Scientist: How does the starting nanobody sit on its target, a cupin type-2 domain-containing protein from Bacillota?

Target: MSKSKIEERLFKISELACFDPNEGKKSFFYETDKTAGALWCLEPGQSVFKHSHTTSDDLWICVQGTGTFYPGHDEEVEITKGDLIISRPGEQHGMKNTGDERFVFVGVAGPHPMDLIVHD

Starting binder: QVQLVESGGGLVQPGGSLRLSCAASGRGIDMYAMNWVRQPPGKGLEWVSGISPGGTFPTYADSVEGRFTIIRDNDKKMVYLQMTSLKTEDTAVYYCARTGGPDNGLDYEGQGTQVTVSS

Co-folded model of the target and the binder:
């Protein structure tokens, strides 16, 4: 039996957060055979392109800043700290930091296998 | 949109080893599962190995399982295929490919890298 250490289970967003000047940055903090979790870090103007998954749920949790969520059907929805978004199989989801401060959200998705269908 | 550049192929004897590399870039490449496919002489493409976007869940064709290892480094935007115990049947052009979507299969656009296993 393996022993679980808290250092392998406890993650601090302030230590995970990582920004790239050229594109939105996705940083995984765990991945199991069932689900995966990542932190998305967006400077102003950066985005996660609109996409969907055929078999996986994708849960987004906004933890810092304010941005614009794109659920499809030409809709735009303001998302801010404390908001939760579930995207079920086939549901479009994209995000853009339309504010002037850093925008951070957590993504948890599964089950595997995860595909990616791009929508423009 | 996607840029995939394969390298590391060569001529090797049966039982030998090679490590293939793929420089993989493009918008959101870290969000895609990545794969190796190959085309043996005079035959169609066959899937060899895949790896999850996070880099922790490899899969393999039966013919290479136990001999090949796929590795992904998202920080360097690299995918690798470590090949050992090579057989003449492994002779092929090897391509790196991202998973495209349900009906699109695999996207590959590089020139590939030739692996030749011969005495």
């Amino acid at each position: 039996m393996s022993k679980s250490k808290i250092e392998e289970r406890l993650f601090k967003i302030s230590e995970l957060a990582c920004f790239d000047p050229n594109e939105g940055k996705k940083s995984f903090f765990y991945e199991t055979d069932k689900t995966a979790g990542a932190l998305w870090c967006l400077e102003p103007g950066q985005s996660v392109f609109k996409h969907s998954h055929t078999t996986s749920d994708d849960l987004w949790i906004c933890v810092q800043g304010t941005g614009t969520f794109y659920p499809g059907h030409d809709e735009e929805v303001e998302i801010t700290k404390g908001d939760l978004i579930i995207s079920r199989p086939g549901e479009q989801h994209g995000m853009k930091n339309t504010g002037d401060e850093r925008f951070v959200f957590v993504g948890v998705a599964g089950p595997h296998p995860m595909d990616l269908i791009v929508h423009d | 949109q996607v840029q995939l550049v394969e390298s590391g192929g060569g001529l090797v004897q049966p039982g030998g080893s090679l490590r293939l590399s793929c420089a993989a870039s493009g918008r959101g490449i870290d969000m895609y599962a990545m794969n190796w496919v190959r085309q043996p002489p005079g035959k169609g493409l066959e899937w060899v190995s895949g790896i999850s976007p996070g880099g922790t869940f490899p899969t393999y064709a039966d013919s290479v399982e136990g001999r090949f290892t796929i590795i992904r480094d998202n920080d360097k935007k690299m995918v690798y295929l470590q090949m050992t115990s090579l057989k003449t049947e492994d002779t092929a052009v090897y391509y790196c490919a991202r998973t495209g979507g349900p009906d699109n299969g695999l996207d590959y656009e590089g020139q590939g890298t030739q692996v030749t296993v011969s005495s």

Colleague: With each chain numbered sequentially, binder M31 nestles among target W40, V48, F49, H51 and L116, flanked by binder R27 and Y32. Binder S52 and T56 hydrogen-bond to target E31, while binder D75 and K77 form salt bridges with target K25 and E23. All structures and binding effects here are computed predictions, not measurements.

Scientist: What does M31->Q, in that largely nonpolar patch, do to binding?

Colleague: It impairs predicted binding, and no reliable pose emerges. A polar amide probably suits the patch less than methionine does.

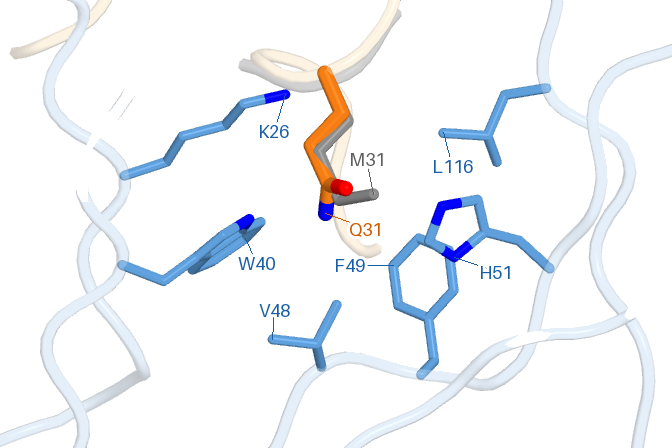
M31->Q beside target W40, F49 and L116, with the old side chain gray, the new one orange and target residues blue. Dashes in these pictures mark polar contacts in a single prediction; the text goes by what most predictions agree on, which may be fewer bonds.

Scientist: Does M31->L, at the same patch, make a weaker binder?

Colleague: Yes, it is predicted weaker, again without a dependable pose. Hydrophobicity alone seems insufficient; methionine's flexible, unbranched shape may matter.

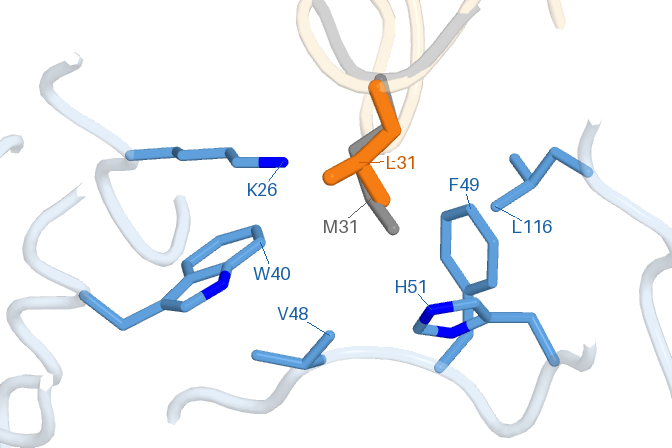
M31->L beside target W40, F49 and L116.

Scientist: Binder G101 grazes target L116 and I117, and binder P102 rests on target T54 and I117. Are G101->M and P102->F tolerated together?

Colleague: No, predicted affinity falls, and the placement is uncertain. The loop may lack room for two bulky replacements.

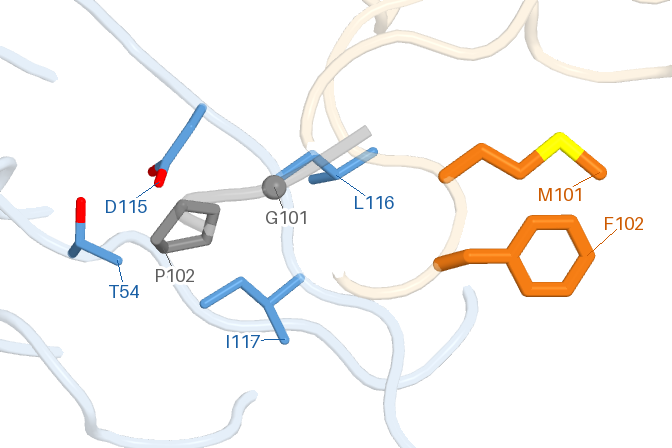
G101->M and P102->F laid onto the earlier pose, near target T54, L116 and I117.

Scientist: Binder G55 brushes target E31. What does G55->N do together with P102->H?

Colleague: Modelled binding is about unchanged, so the start remains the running best. N55 still brushes E31, while H102 contacts target V118 and hydrogen-bonds to D120, perhaps an even trade for proline's contacts.

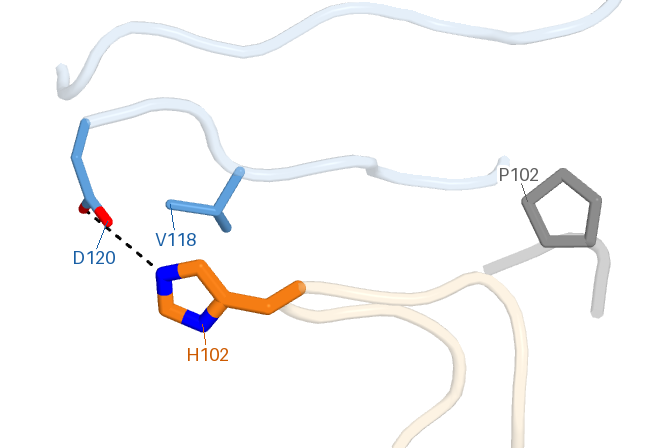
P102->H near target V118 and D120, with the old binder laid onto the new pose.

Scientist: Binder P53 and G54 skim target F28, and G54 also E31. Do P53->F and G54->F together weaken binding?

Colleague: Yes, the prediction is weaker, with no trustworthy pose. Two rings may crowd or reshape this turn.

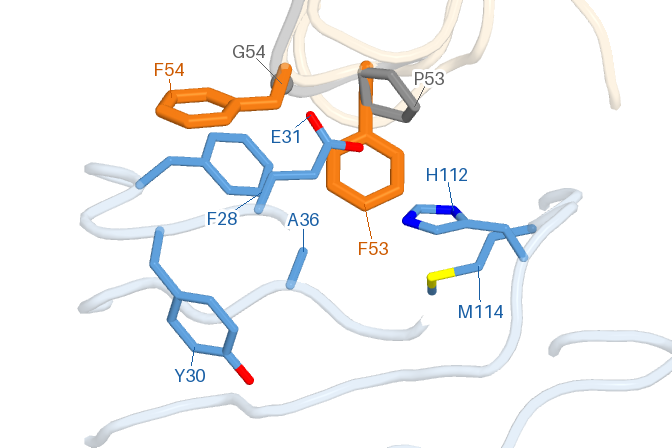
P53->F and G54->F near target F28, E31 and H112.

Scientist: Binder A33 has no consistent target contact. Is A33->I tolerated?

Colleague: Yes, and predicted affinity even improves, making this the running best. I33 only grazes target M114, but binder G55 gains a backbone hydrogen bond to target E31, so the benefit may be indirect.

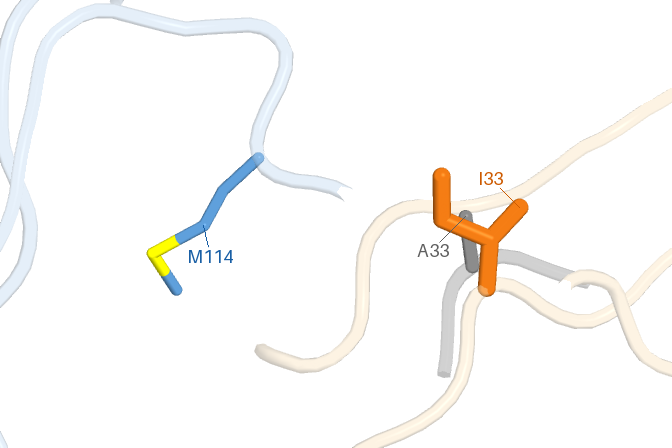
A33->I beside target M114.

Scientist: What happens with I33->P plus S52->R, replacing that light M114 contact and serine's hydrogen bond to target E31?

Colleague: Predicted binding suffers. R52 forms a salt bridge with E31 and hydrogen bonds with target T32 and H112, but P33 has no stable contact. Backbone hydrogen bonds vanish from binder G28 to target E23 and from binder G55 and T56 to E31, possibly outweighing the gains.

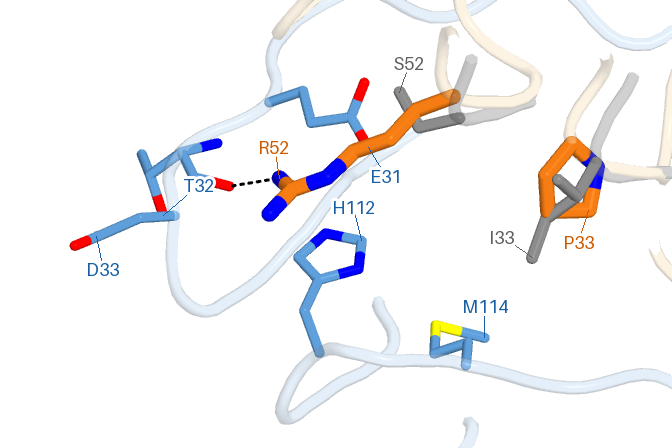
I33->P and S52->R near target E31, T32, H112 and M114.

Scientist: In the running best, G101 makes backbone-to-backbone hydrogen bonds with target L116 and V118. Does G101->W weaken binding?

Colleague: Yes, in the prediction. W101 leans on target I117 in place of those bonds, and binder N104 loses its I117 contact. Glycine probably lets the backbones approach closely.

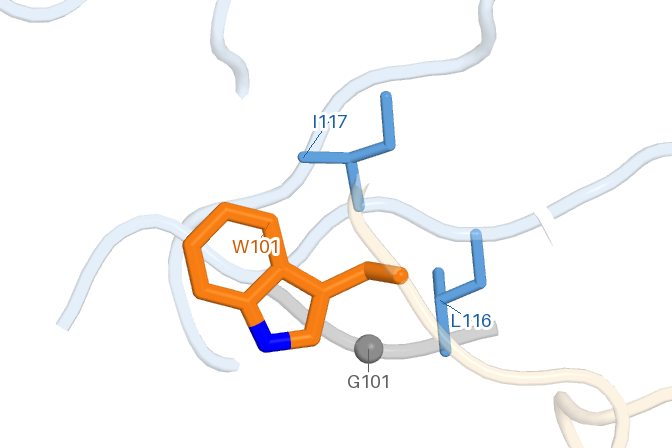
G101->W near target L116 and I117, with the old binder laid onto the new pose.

Scientist: Binder G28 bonds to target E23, while binder N104 hydrogen-bonds to target D115 and touches I117. Are G28->Y and N104->Y tolerated together?

Colleague: No, predicted affinity drops sharply. No reliable pose shows why, though either ring could disrupt a polar contact.

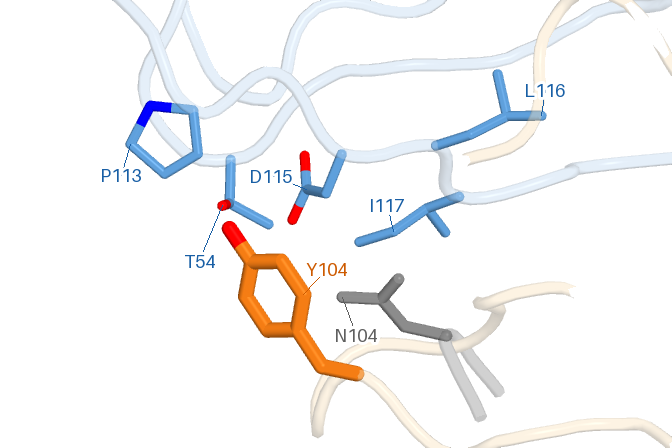
N104->Y laid onto the earlier pose, near target D115 and I117.

Scientist: Binder F57 lies against target E31, T32 and D33. Explain what F57->L does.

Colleague: It enhances predicted binding and is carried forward. Leucine keeps those neighbours, while binder I33 and P53 gain contacts with target P113 and H112, respectively. The smaller side chain may let the binder settle better, although binder G28, Y32 and G101 lose their respective contacts with target E23, F49 and V118.

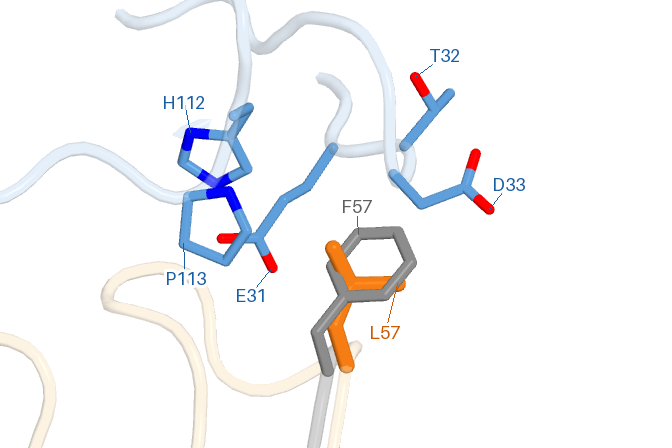
F57->L beside target E31, T32 and D33.

Scientist: Binder N104 now rests against target D115. Does N104->L make a weaker binder?

Colleague: No, computed binding is about the same, and the running best keeps asparagine. Leucine also touches D115, suggesting the amide is dispensable here.

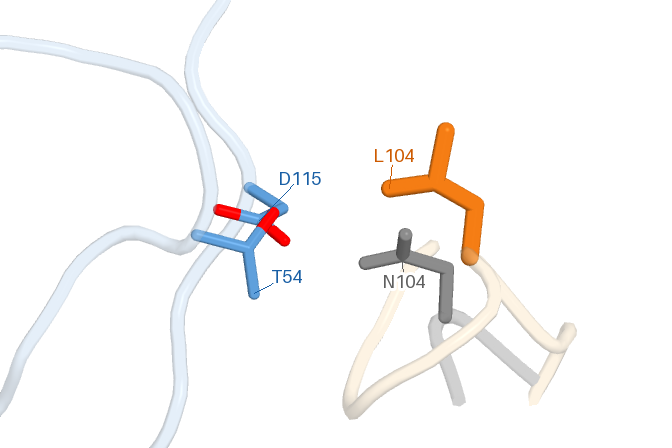
N104->L near target T54 and D115.

Scientist: Binder I29 has no regular target partner, and T56 hydrogen-bonds to target E31 through backbone and side chain. Are I29->F and T56->S tolerated together?

Colleague: Yes, predicted affinity improves, and both join the running best. S56 keeps the bonds and F29 still lacks a partner, so the contacts don't explain the gain.

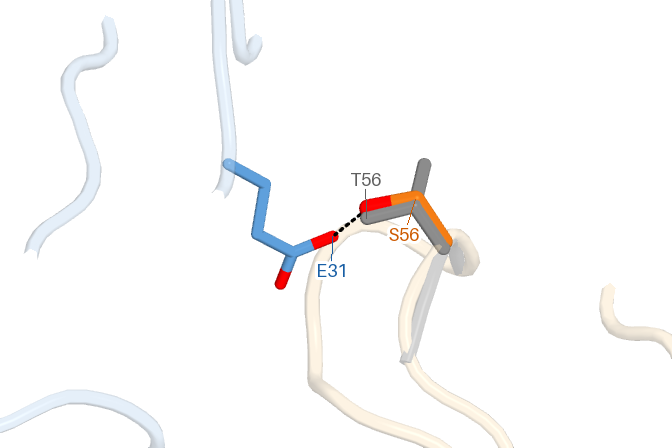
T56->S beside target E31.

Scientist: What does L57->Y do, where leucine meets target E31, T32 and D33?

Colleague: It impairs modelled binding. Tyrosine retains only D33, and binder P53 leaves target H112, although binder S56 gains packing against E31. Like phenylalanine, it may be too bulky here.

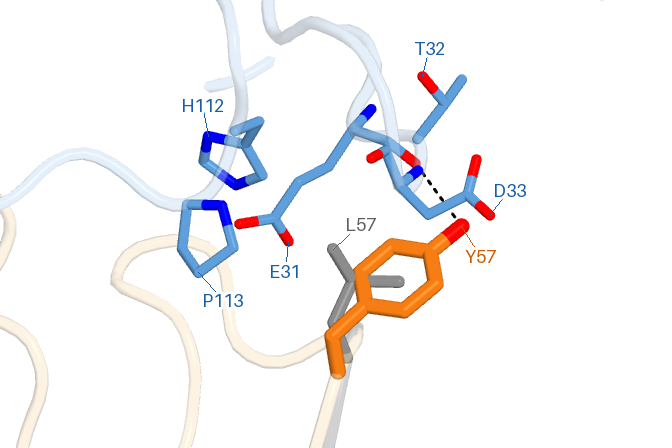
L57->Y near target E31, T32, D33 and H112.

Scientist: The backbones of binder G54 and G55 both hydrogen-bond to target E31. Do G54->D and G55->A together weaken binding?

Colleague: Yes, it is predicted far weaker, with no convincing pose. Aspartate may repel E31, and the turn may need backbone angles that favor glycine.

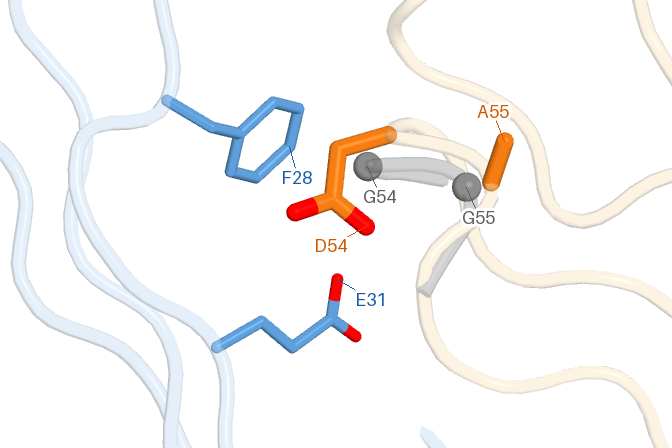
G54->D and G55->A near target F28 and E31.

Scientist: Is G54->N alone tolerated at that E31 contact?

Colleague: No, the predicted loss is large. N54 touches target F28 and hydrogen-bonds to E31, but the backbone bonds from binder positions 54 and 55 disappear. Binder P53 also loses target H112, and binder R27 its salt bridge with target D120. Even a neutral side chain seems to distort this turn.

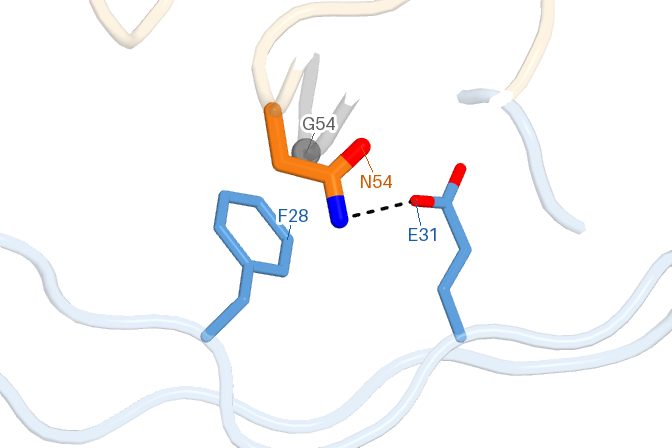
G54->N near target F28 and E31.

Scientist: Binder D30 lies against target K26, and binder G100 skims target L116. What do D30->S and G100->I do together?

Colleague: They enhance predicted binding, giving a new running best. S30 only brushes target K26 and F28, and I100 still skims L116. Binder G101 gains a backbone-to-backbone bond with L116, while binder L57 loses target E31. That backbone pairing may help, but neither mutation can be credited alone.

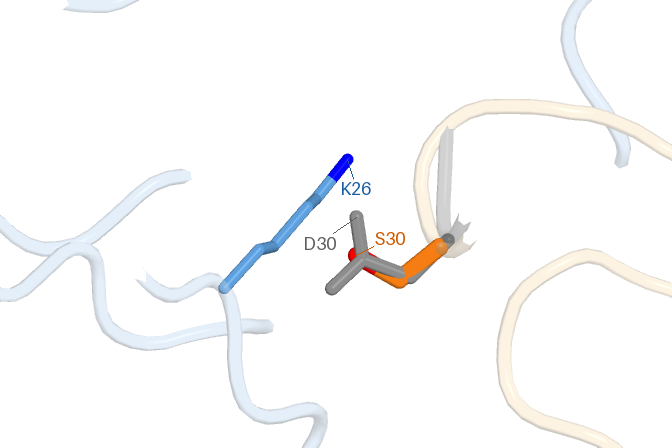
D30->S beside target K26.

Scientist: Binder S30 has those light contacts, and P53 sits against target F28 and H112. Do S30->R and P53->Y together weaken binding?

Colleague: Yes, the prediction is far weaker. R30 hydrogen-bonds to target K26's backbone but brings positive charge close to K25. Y53 adds target M114 and binder L57 gains contacts, yet binder R27, S52 and P102 lose their packing against target F49, P113 and I117, respectively. Repulsion, a shifted fit or both may be responsible.

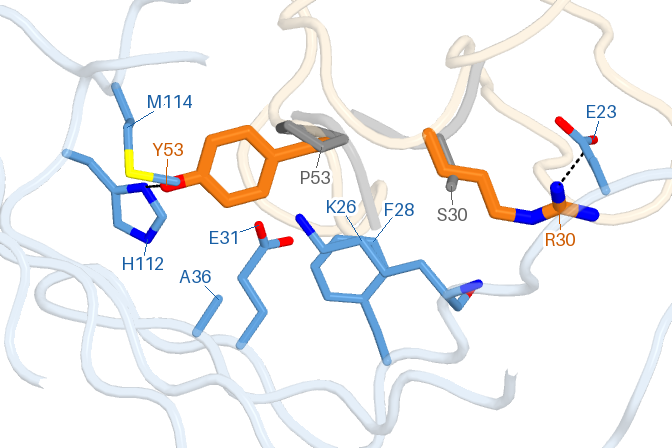
S30->R and P53->Y near target K26, F28, H112 and M114.

Scientist: Which design ranks best overall?

Colleague: The one carrying I29->F, D30->S, A33->I, T56->S, F57->L and G100->I. It is predicted to bind far better than the start, with a confidently modelled interface.

Its sequence: QVQLVESGGGLVQPGGSLRLSCAASGRGFSMYIMNWVRQPPGKGLEWVSGISPGGSLPTYADSVEGRFTIIRDNDKKMVYLQMTSLKTEDTAVYYCARTIGPDNGLDYEGQGTQVTVSS

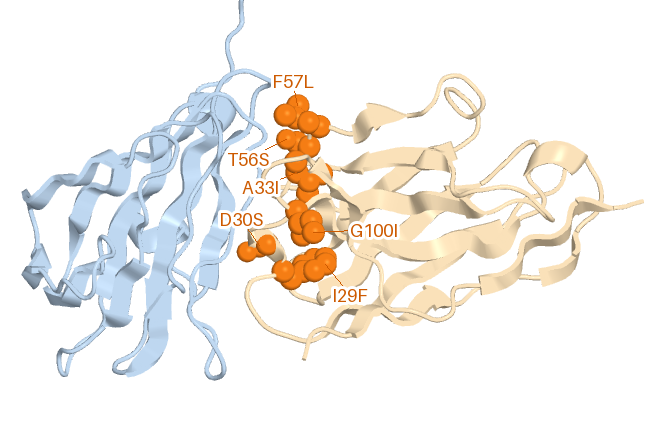
The whole final complex, with the target pale blue, the binder pale orange and side chains that differ from the start as orange spheres.

Scientist: What does this target want from a binder?

Colleague: The predictions favor methionine at binder position 31, against target W40, F49, H51 and L116. They favor a compact turn hydrogen-bonding to target E31, with serines at 52 and 56 and glycines at 54 and 55. Nearby, moderate nonpolar side chains fit: binder I33 against target P113, P53 against target F28 and H112, and L57 against target T32.

Binder G101 pairs with target L116's backbone, and P102 rests on target I117. Binder R27, D75 and K77 complement the charges of target D120, K25 and E23, though no mutation tests them.

The predictions disfavor replacing M31 or G54, rings at 57, bulk at 101 and possibly positive charge near target K25. Extra side-chain contacts seem a poor exchange for the backbone hydrogen bonds they displace.